# Nanobody variants against a helical surface of CheY

A surface that mixes aromatic rings with charged side chains asks two things of a binder: it must cover the rings closely, and it must give nearby charges either a partner or access to water. This site on CheY from Cyanophyceae is such a surface, with phenylalanine, tryptophan and tyrosine set among acidic and basic residues. The structures and binding effects described here are all computed, and none has been tested by experiment.

Target sequence: MANILVVDDSSLYLELARQALVDHGHQVELANNGQEALQSVANKKPDLILLDIVMPEMNGYDVLRSLKKSAENATIPVILCSTKGEDFDKYWGLKQGANAYLTKPYEPTELLLLVQEQLTAARNS

Starting nanobody: QLQLVESGGGLVQAGGSMRLSCAASRNVNLYAFGWHRQAPGKQRELVAKIDDDGADYADSVKGRFTISRDNTKNTVYLQMNSLKVEDTAVYYCAALNKETSELYWGQGTQVTVSS

In silico complex, binder last:
Amino acid sequence: MANILVVDDSSLYLELARQALVDHGHQVELANNGQEALQSVANKKPDLILLDIVMPEMNGYDVLRSLKKSAENATIPVILCSTKGEDFDKYWGLKQGANAYLTKPYEPTELLLLVQEQLTAARNS
Amino acid sequence: QLQLVESGGGLVQAGGSMRLSCAASRNVNLYAFGWHRQAPGKQRELVAKIDDDGADYADSVKGRFTISRDNTKNTVYLQMNSLKVEDTAVYYCAALNKETSELYWGQGTQVTVSS
Repeated sequence: MANILVVDDSSLYLELARQALVDHGHQVELANNGQEALQSVANKKPDLILLDIVMPEMNGYDVLRSLKKSAENATIPVILCSTKGEDFDKYWGLKQGANAYLTKPYEPTELLLLVQEQLTAARNS
Repeated sequence: QLQLVESGGGLVQAGGSMRLSCAASRNVNLYAFGWHRQAPGKQRELVAKIDDDGADYADSVKGRFTISRDNTKNTVYLQMNSLKVEDTAVYYCAALNKETSELYWGQGTQVTVSS
């Protein structure tokens, strides 16, 4: 069981991710924008963040950069999520410090596998 | 705002060499650059990339392709050696603004490797 923050401005993807993760035994917090995401992290540090890139005003890269400025939060594994699926988009996301990249649309099993991989990697580091 | 113009593609025999050029309308130091290719019926794939930390390559082209940039000409190159028929594709220059993450594409240039 892990505490997972899901950040997405799409109610469809928020609910899709929440349902899959809760059904797999995780606790889930939701944020529908970048500012809510940062407030949620400040209130309760999650074990992992699923972070949509394309959001109005404060996009996922802005959130990621803010997390990486804090020594406390910089170690939280981040999975970026986006319809931007070009290899160069994925390269850039990982270069900016994300731990993995999930392209929309995705199957719930893809999300679950990737989450487990990143939680395992964080414990073994 | 960024314009990318590719050139240098064409027909070449297997085992041959070819250099692609990507002229940029702005200072190349502001961007990370990549060369992608798309073969008929395939997804577009990144084959070479260059940023401030250096260059990297897909396994399928390592040792044969070299990406470089010339800051004085605002141009990025892809040197392709020991070409194979499977290298036949449309090659696209891509630039990613390091600050905004906006991705820009050139028009593509056809490379055809004949056996």

Numbering runs sequentially along each chain and follows no antibody scheme. Every edit is in the nanobody, and each mutant is compared with the parent sequence, meaning the best design so far.

1. Ala32→Trp in CDR1 is paired with Ser101→Val in CDR3. Ala32 rests against target Trp92, while Ser101 hydrogen-bonds to that tryptophan and touches target Tyr61. Predicted affinity falls sharply, and neither edit is kept. The model cannot place this mutant reliably, so its contacts are unknown. Crowding at 32 and loss of the hydroxyl at 101 are both plausible causes.

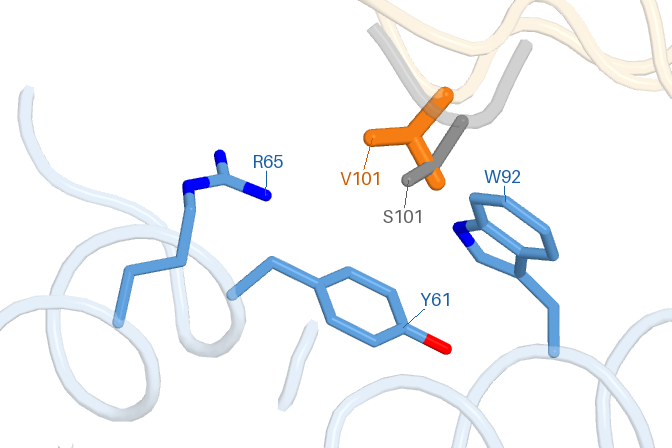
Ser101→Val overlaid on the parent pose, with the old side chain in gray, the new one in orange, and target Tyr61, Arg65 and Trp92 in blue. The close-ups each come from a single predicted structure, whose polar contacts are dashed; the text counts only contacts that most of the models share.

2. Ser101→Asp, on its own, puts a carboxylate in place of the hydroxyl beside target Tyr61 and Trp92. By the model, this mutant is far less likely to bind, and the parent sequence stands. No dependable complex emerges to explain why. A charged group is costly to strip of water, and in this loop it may not be positioned to recover that cost.

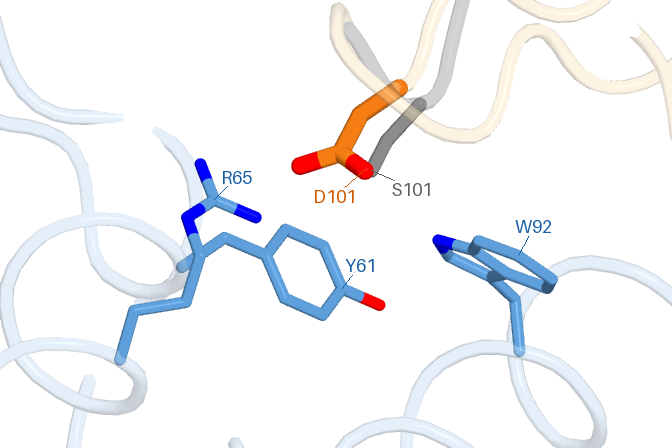
Ser101→Asp overlaid on the parent pose, with target Tyr61, Arg65 and Trp92.

3. Ala32→Val and Leu103→Phe enlarge two nonpolar side chains, the first next to target Trp92 and the second, in CDR3, against target Glu86 and Phe88. Computed binding goes down steeply, so both are dropped. The binding geometry is uncertain. There may be too little room around the target's rings, though the pairing hides which edit is responsible.

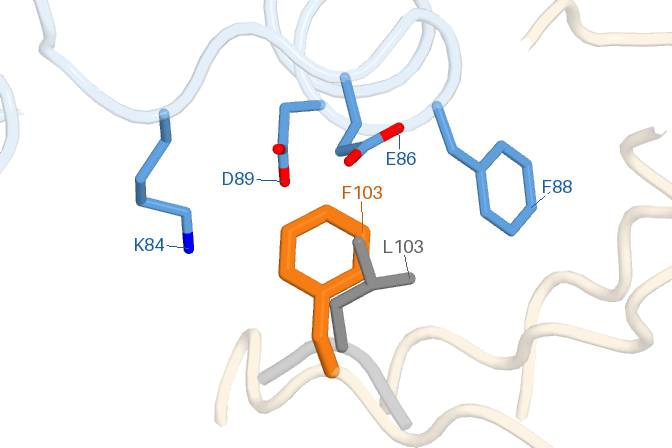
Leu103→Phe superimposed on the parent pose, near target Lys84, Glu86, Phe88 and Asp89.

4. Asp51→Val comes with Lys98→Phe. Asp51, in CDR2, hydrogen-bonds to target Tyr91 and forms a salt bridge with target Lys95, and Lys98, in CDR3, lies against target Trp92. The pair is computed to be strongly unfavorable and is set aside. There is no trustworthy structure to inspect, but valine can make neither of the aspartate's polar interactions, which may account for part of the loss.

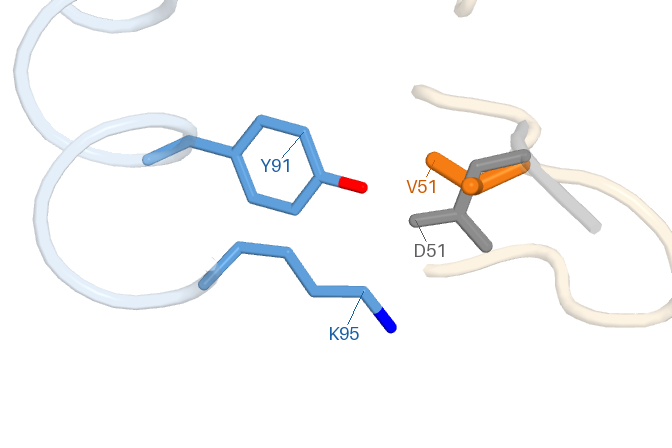
Asp51→Val overlaid on the parent pose, with target Tyr91 and Lys95.

5. Lys98→Glu reverses the charge of a side chain that touches target Trp92. This is expected to hurt badly, and lysine stays. The model settles on no clear arrangement. Lysine can lay its methylene chain along an indole and offer a positive charge to the electron-rich ring, whereas the shorter, negative glutamate is probably a poorer partner.

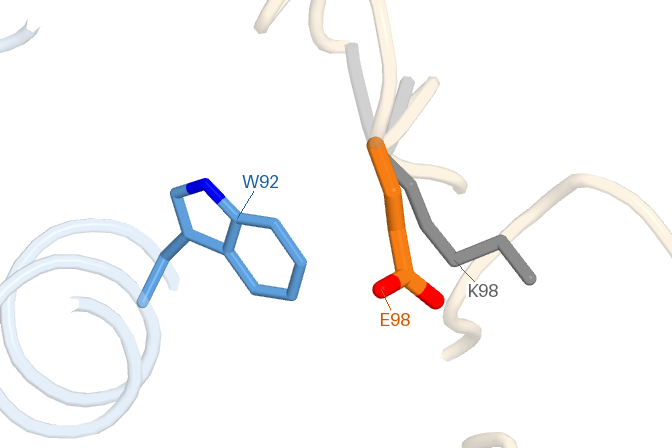
Lys98→Glu superimposed on the parent pose, beside target Trp92.

6. Lys98→Trp replaces the same contact with target Trp92 by a large aromatic side chain. Predicted affinity falls a long way, and the edit is discarded. Stacking between the indoles is conceivable, but no reliable pose supports it. Taken with the glutamate result, this suggests that the position depends on lysine's slender shape, its charge, or both.

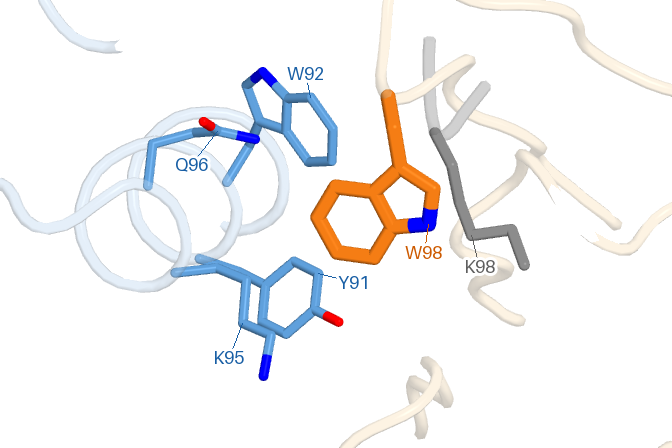
Lys98→Trp with target Tyr91, Trp92, Lys95 and Gln96.

7. Ala32→Ile puts a branched hydrocarbon where only a methyl group meets target Trp92. The mutant is much less likely to bind, by the model, and alanine is retained. Its contacts cannot be assigned with confidence. Extra hydrophobic surface pays only when it fits, and isoleucine may hold the nanobody away from the ring.

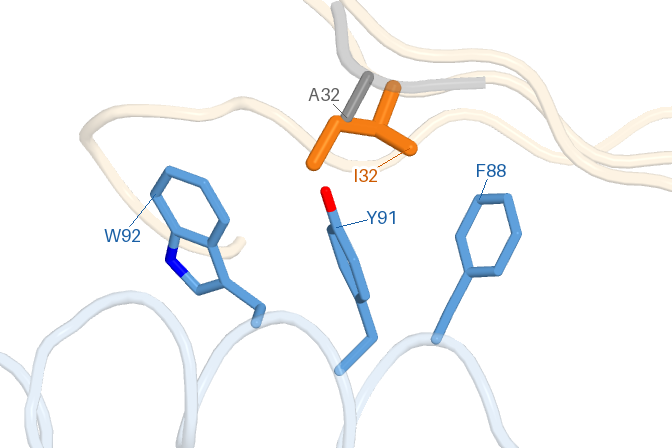
Ala32→Ile with target Phe88, Tyr91 and Trp92.

8. Asp53→Gly removes a CDR2 side chain that both touches target Lys95 and forms a salt bridge with it. Computed binding drops heavily, leaving the parent sequence unchanged. The complex is too uncertain to read. Loss of the charge pair is a likely cause, and glycine may also loosen the loop.

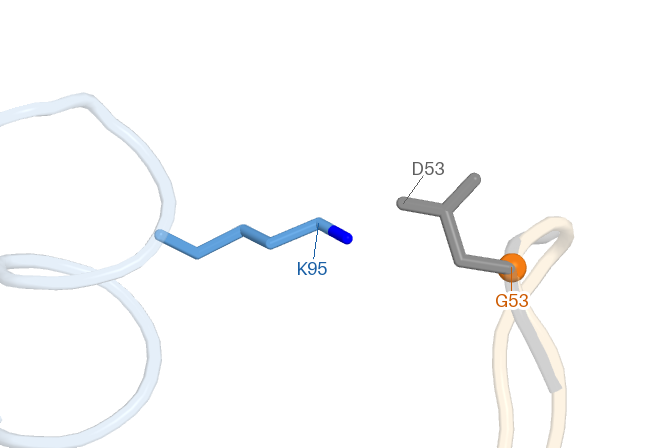
Asp53→Gly overlaid on the parent pose, beside target Lys95.

9. Ala32→Trp now appears alone, at the small contact with target Trp92. It is computed to be very unfavorable and is not kept. Although no credible pose results, the edit is evidently enough to cause a large predicted loss without the valine of mutant 1. Together with isoleucine, it points to a size limit at position 32.

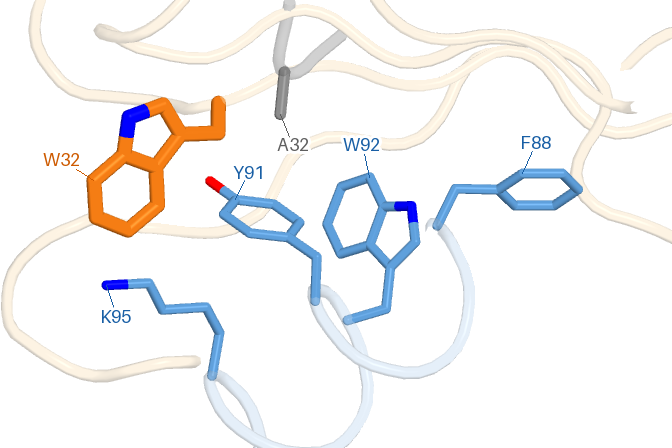
Ala32→Trp among target Phe88, Tyr91, Trp92 and Lys95.

10. Ala takes the place of the acid paired with target Lys95 in the edit Asp53→Ala. Predicted affinity falls sharply, so aspartate remains. The placement is again unreliable. Because alanine lacks glycine's unusual backbone freedom, the missing carboxylate is the simplest explanation for both results.

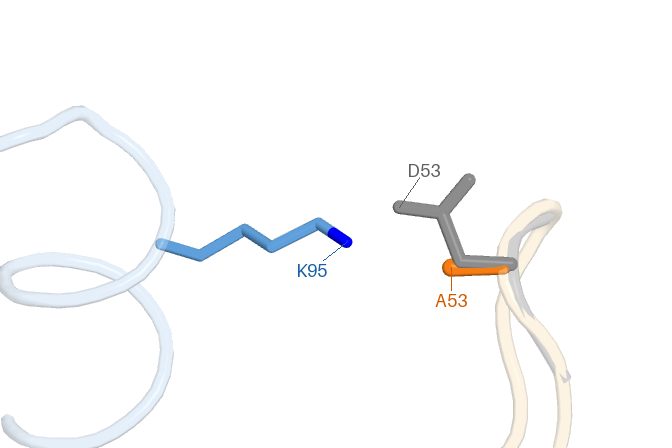
Asp53→Ala superimposed on the parent pose, beside target Lys95.

11. Leu103→His exchanges an aliphatic side chain lying against target Glu86 and Phe88 for a polar ring. The edit is expected to hurt greatly and is rejected. The model offers no firm contacts for histidine. A rigid, flat ring may fit this spot poorly, which would also be consistent with the phenylalanine in mutant 3.

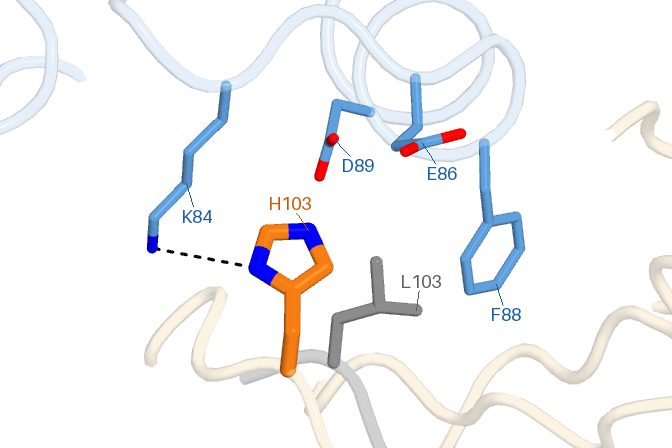
Leu103→His with target Lys84, Glu86, Phe88 and Asp89.

12. Leu96→Ile and Ser101→Asp change CDR3 together. Leu96 contacts target Phe88 and Trp92, while Ser101 touches target Tyr61 and hydrogen-bonds to Trp92. Predicted affinity rises, and this mutant becomes the parent sequence. Ile96 meets the same rings as leucine. Asp101 preserves the serine's contacts and adds a salt bridge to target Arg65, although it also sits near the like charge of target Asp62. Elsewhere, nanobody Leu103 loses contact with target Glu86. Since Ser101→Asp alone is strongly unfavorable in the model, its effect depends on the residue at 96. Isoleucine branches closer to the backbone and may shape the loop so that the carboxylate reaches the arginine, but Leu96→Ile is not tested alone.

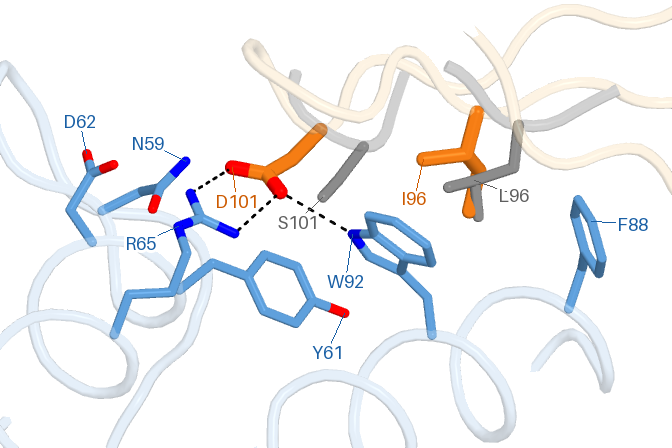
Leu96→Ile and Ser101→Asp with target Asn59, Tyr61, Asp62, Arg65, Phe88 and Trp92.

13. Asp51→Tyr and Leu103→Tyr introduce two phenol rings. Asp51 is the polar partner of target Tyr91 and Lys95, and Leu103 now touches only target Phe88. Computed binding goes far down, and neither edit is carried forward. With no secure pose, the cause stays open: a lost salt bridge at 51 and a bulky ring at 103 could each contribute.

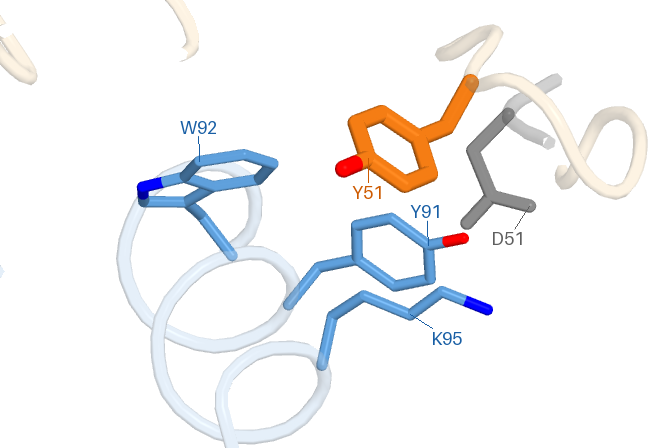
Asp51→Tyr with target Tyr91, Trp92 and Lys95.

14. Asp53→Lys reverses the charge facing target Lys95, while Lys98→Tyr replaces the side chain against target Trp92. By the model, the result is far less likely to bind, so the parent sequence holds. The interface is unresolved. Lysine at 53 would plausibly turn attraction into repulsion, and tyrosine may share tryptophan's difficulty at 98, but their effects cannot be separated.

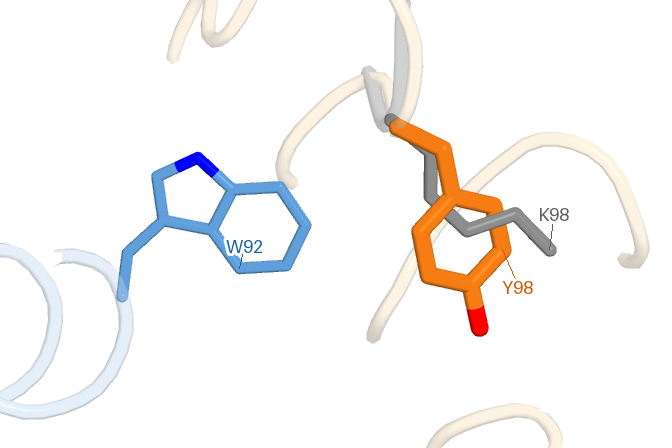
Lys98→Tyr overlaid on the parent pose, beside target Trp92.

15. Asp101→Met substitutes a long, neutral side chain for the acid that pairs with target Arg65, hydrogen-bonds to target Trp92 and touches target Tyr61. The edit is computed to be highly unfavorable and is dropped. No convincing complex is found. Any relief of repulsion from target Asp62 seems to be outweighed by lost polar interactions, added length, or both.

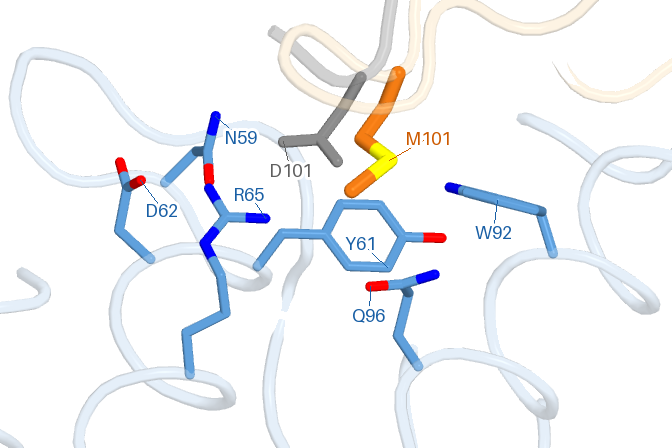
Asp101→Met with target Asn59, Tyr61, Asp62, Arg65, Trp92 and Gln96.

16. Leu103→Thr puts a smaller, polar side chain in place of the leucine against target Phe88. Computed binding goes up, and the edit joins the parent sequence. Thr103 gives up the Phe88 contact and only grazes target Lys84 and Asp89, so the contacts do not explain the gain. Threonine may be easier to accommodate beside these charges, or may favor an extended backbone at the end of CDR3.

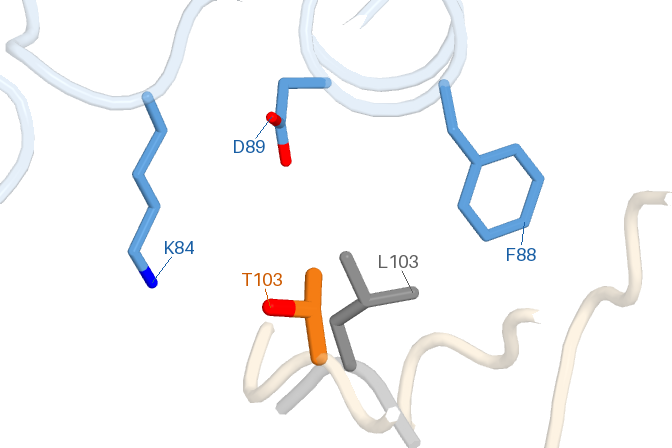
Leu103→Thr with target Lys84, Phe88 and Asp89.

17. Asp101→Ala trims away the carboxylate that sits among target Tyr61, Asp62, Arg65 and Trp92. This is expected to hurt, though less than methionine, and aspartate is kept. Ala101 still touches Tyr61, and nanobody Asp53 gains a packing contact with target Lys95, but the Arg65 salt bridge and Trp92 hydrogen bond disappear. Those interactions appear to be worth more than the cost of lying near Asp62.

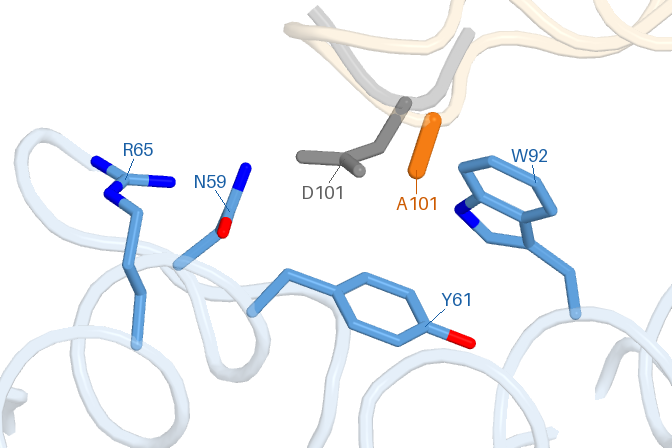
Asp101→Ala with target Asn59, Tyr61, Arg65 and Trp92.

The best design overall is mutant 16, which carries Leu96→Ile, Ser101→Asp and Leu103→Thr. By the model it is far more likely to bind than the starting nanobody, although confidence in its predicted interface is only moderate.

Final sequence: QLQLVESGGGLVQAGGSMRLSCAASRNVNLYAFGWHRQAPGKQRELVAKIDDDGADYADSVKGRFTISRDNTKNTVYLQMNSLKVEDTAVYYCAAINKETDETYWGQGTQVTVSS

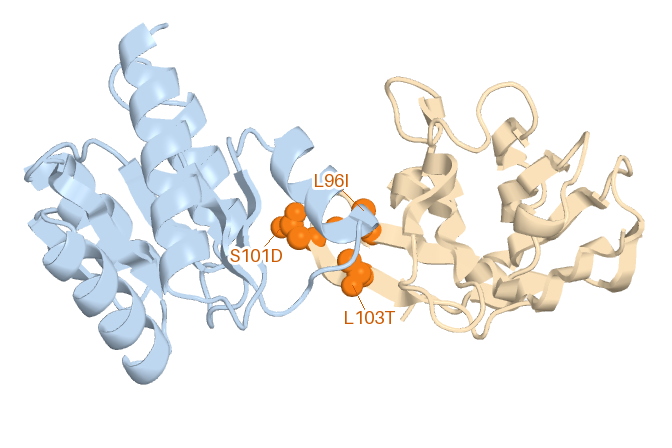
The whole final complex, with CheY in pale blue, the nanobody in pale orange, and side chains that differ from the start as orange spheres.

The predictions favor a binder that fits closely around the target's aromatic rings. Target Phe88 is covered by nanobody His36, Leu46, Ala94 and Ile96, target Trp92 by Ile96 and Lys98, and target Tyr91 by Lys49. The framework also supplies a backbone hydrogen bond from Leu46 to target Asp87, while its Arg44 forms a salt bridge with target Glu86 and its Trp105 lies against that same acid. These framework positions are never varied, so their importance is inferred from the modeled structure alone.

Around that core, the predictions favor acids facing the target's bases: nanobody Asp51 and Asp53 toward Lys95, and Asp101 toward Arg65, provided isoleucine occupies position 96. Single edits support the acids at 53 and 101, whereas Asp51 is changed only alongside other residues. The model also prefers the nanobody to have alanine at 32, lysine at 98 and the small, polar threonine at 103. The things to avoid, on these predictions, are added bulk at 32, rings at 98 or 103, an acid at 98, and removal of the carboxylates that pair with the target's positive charges.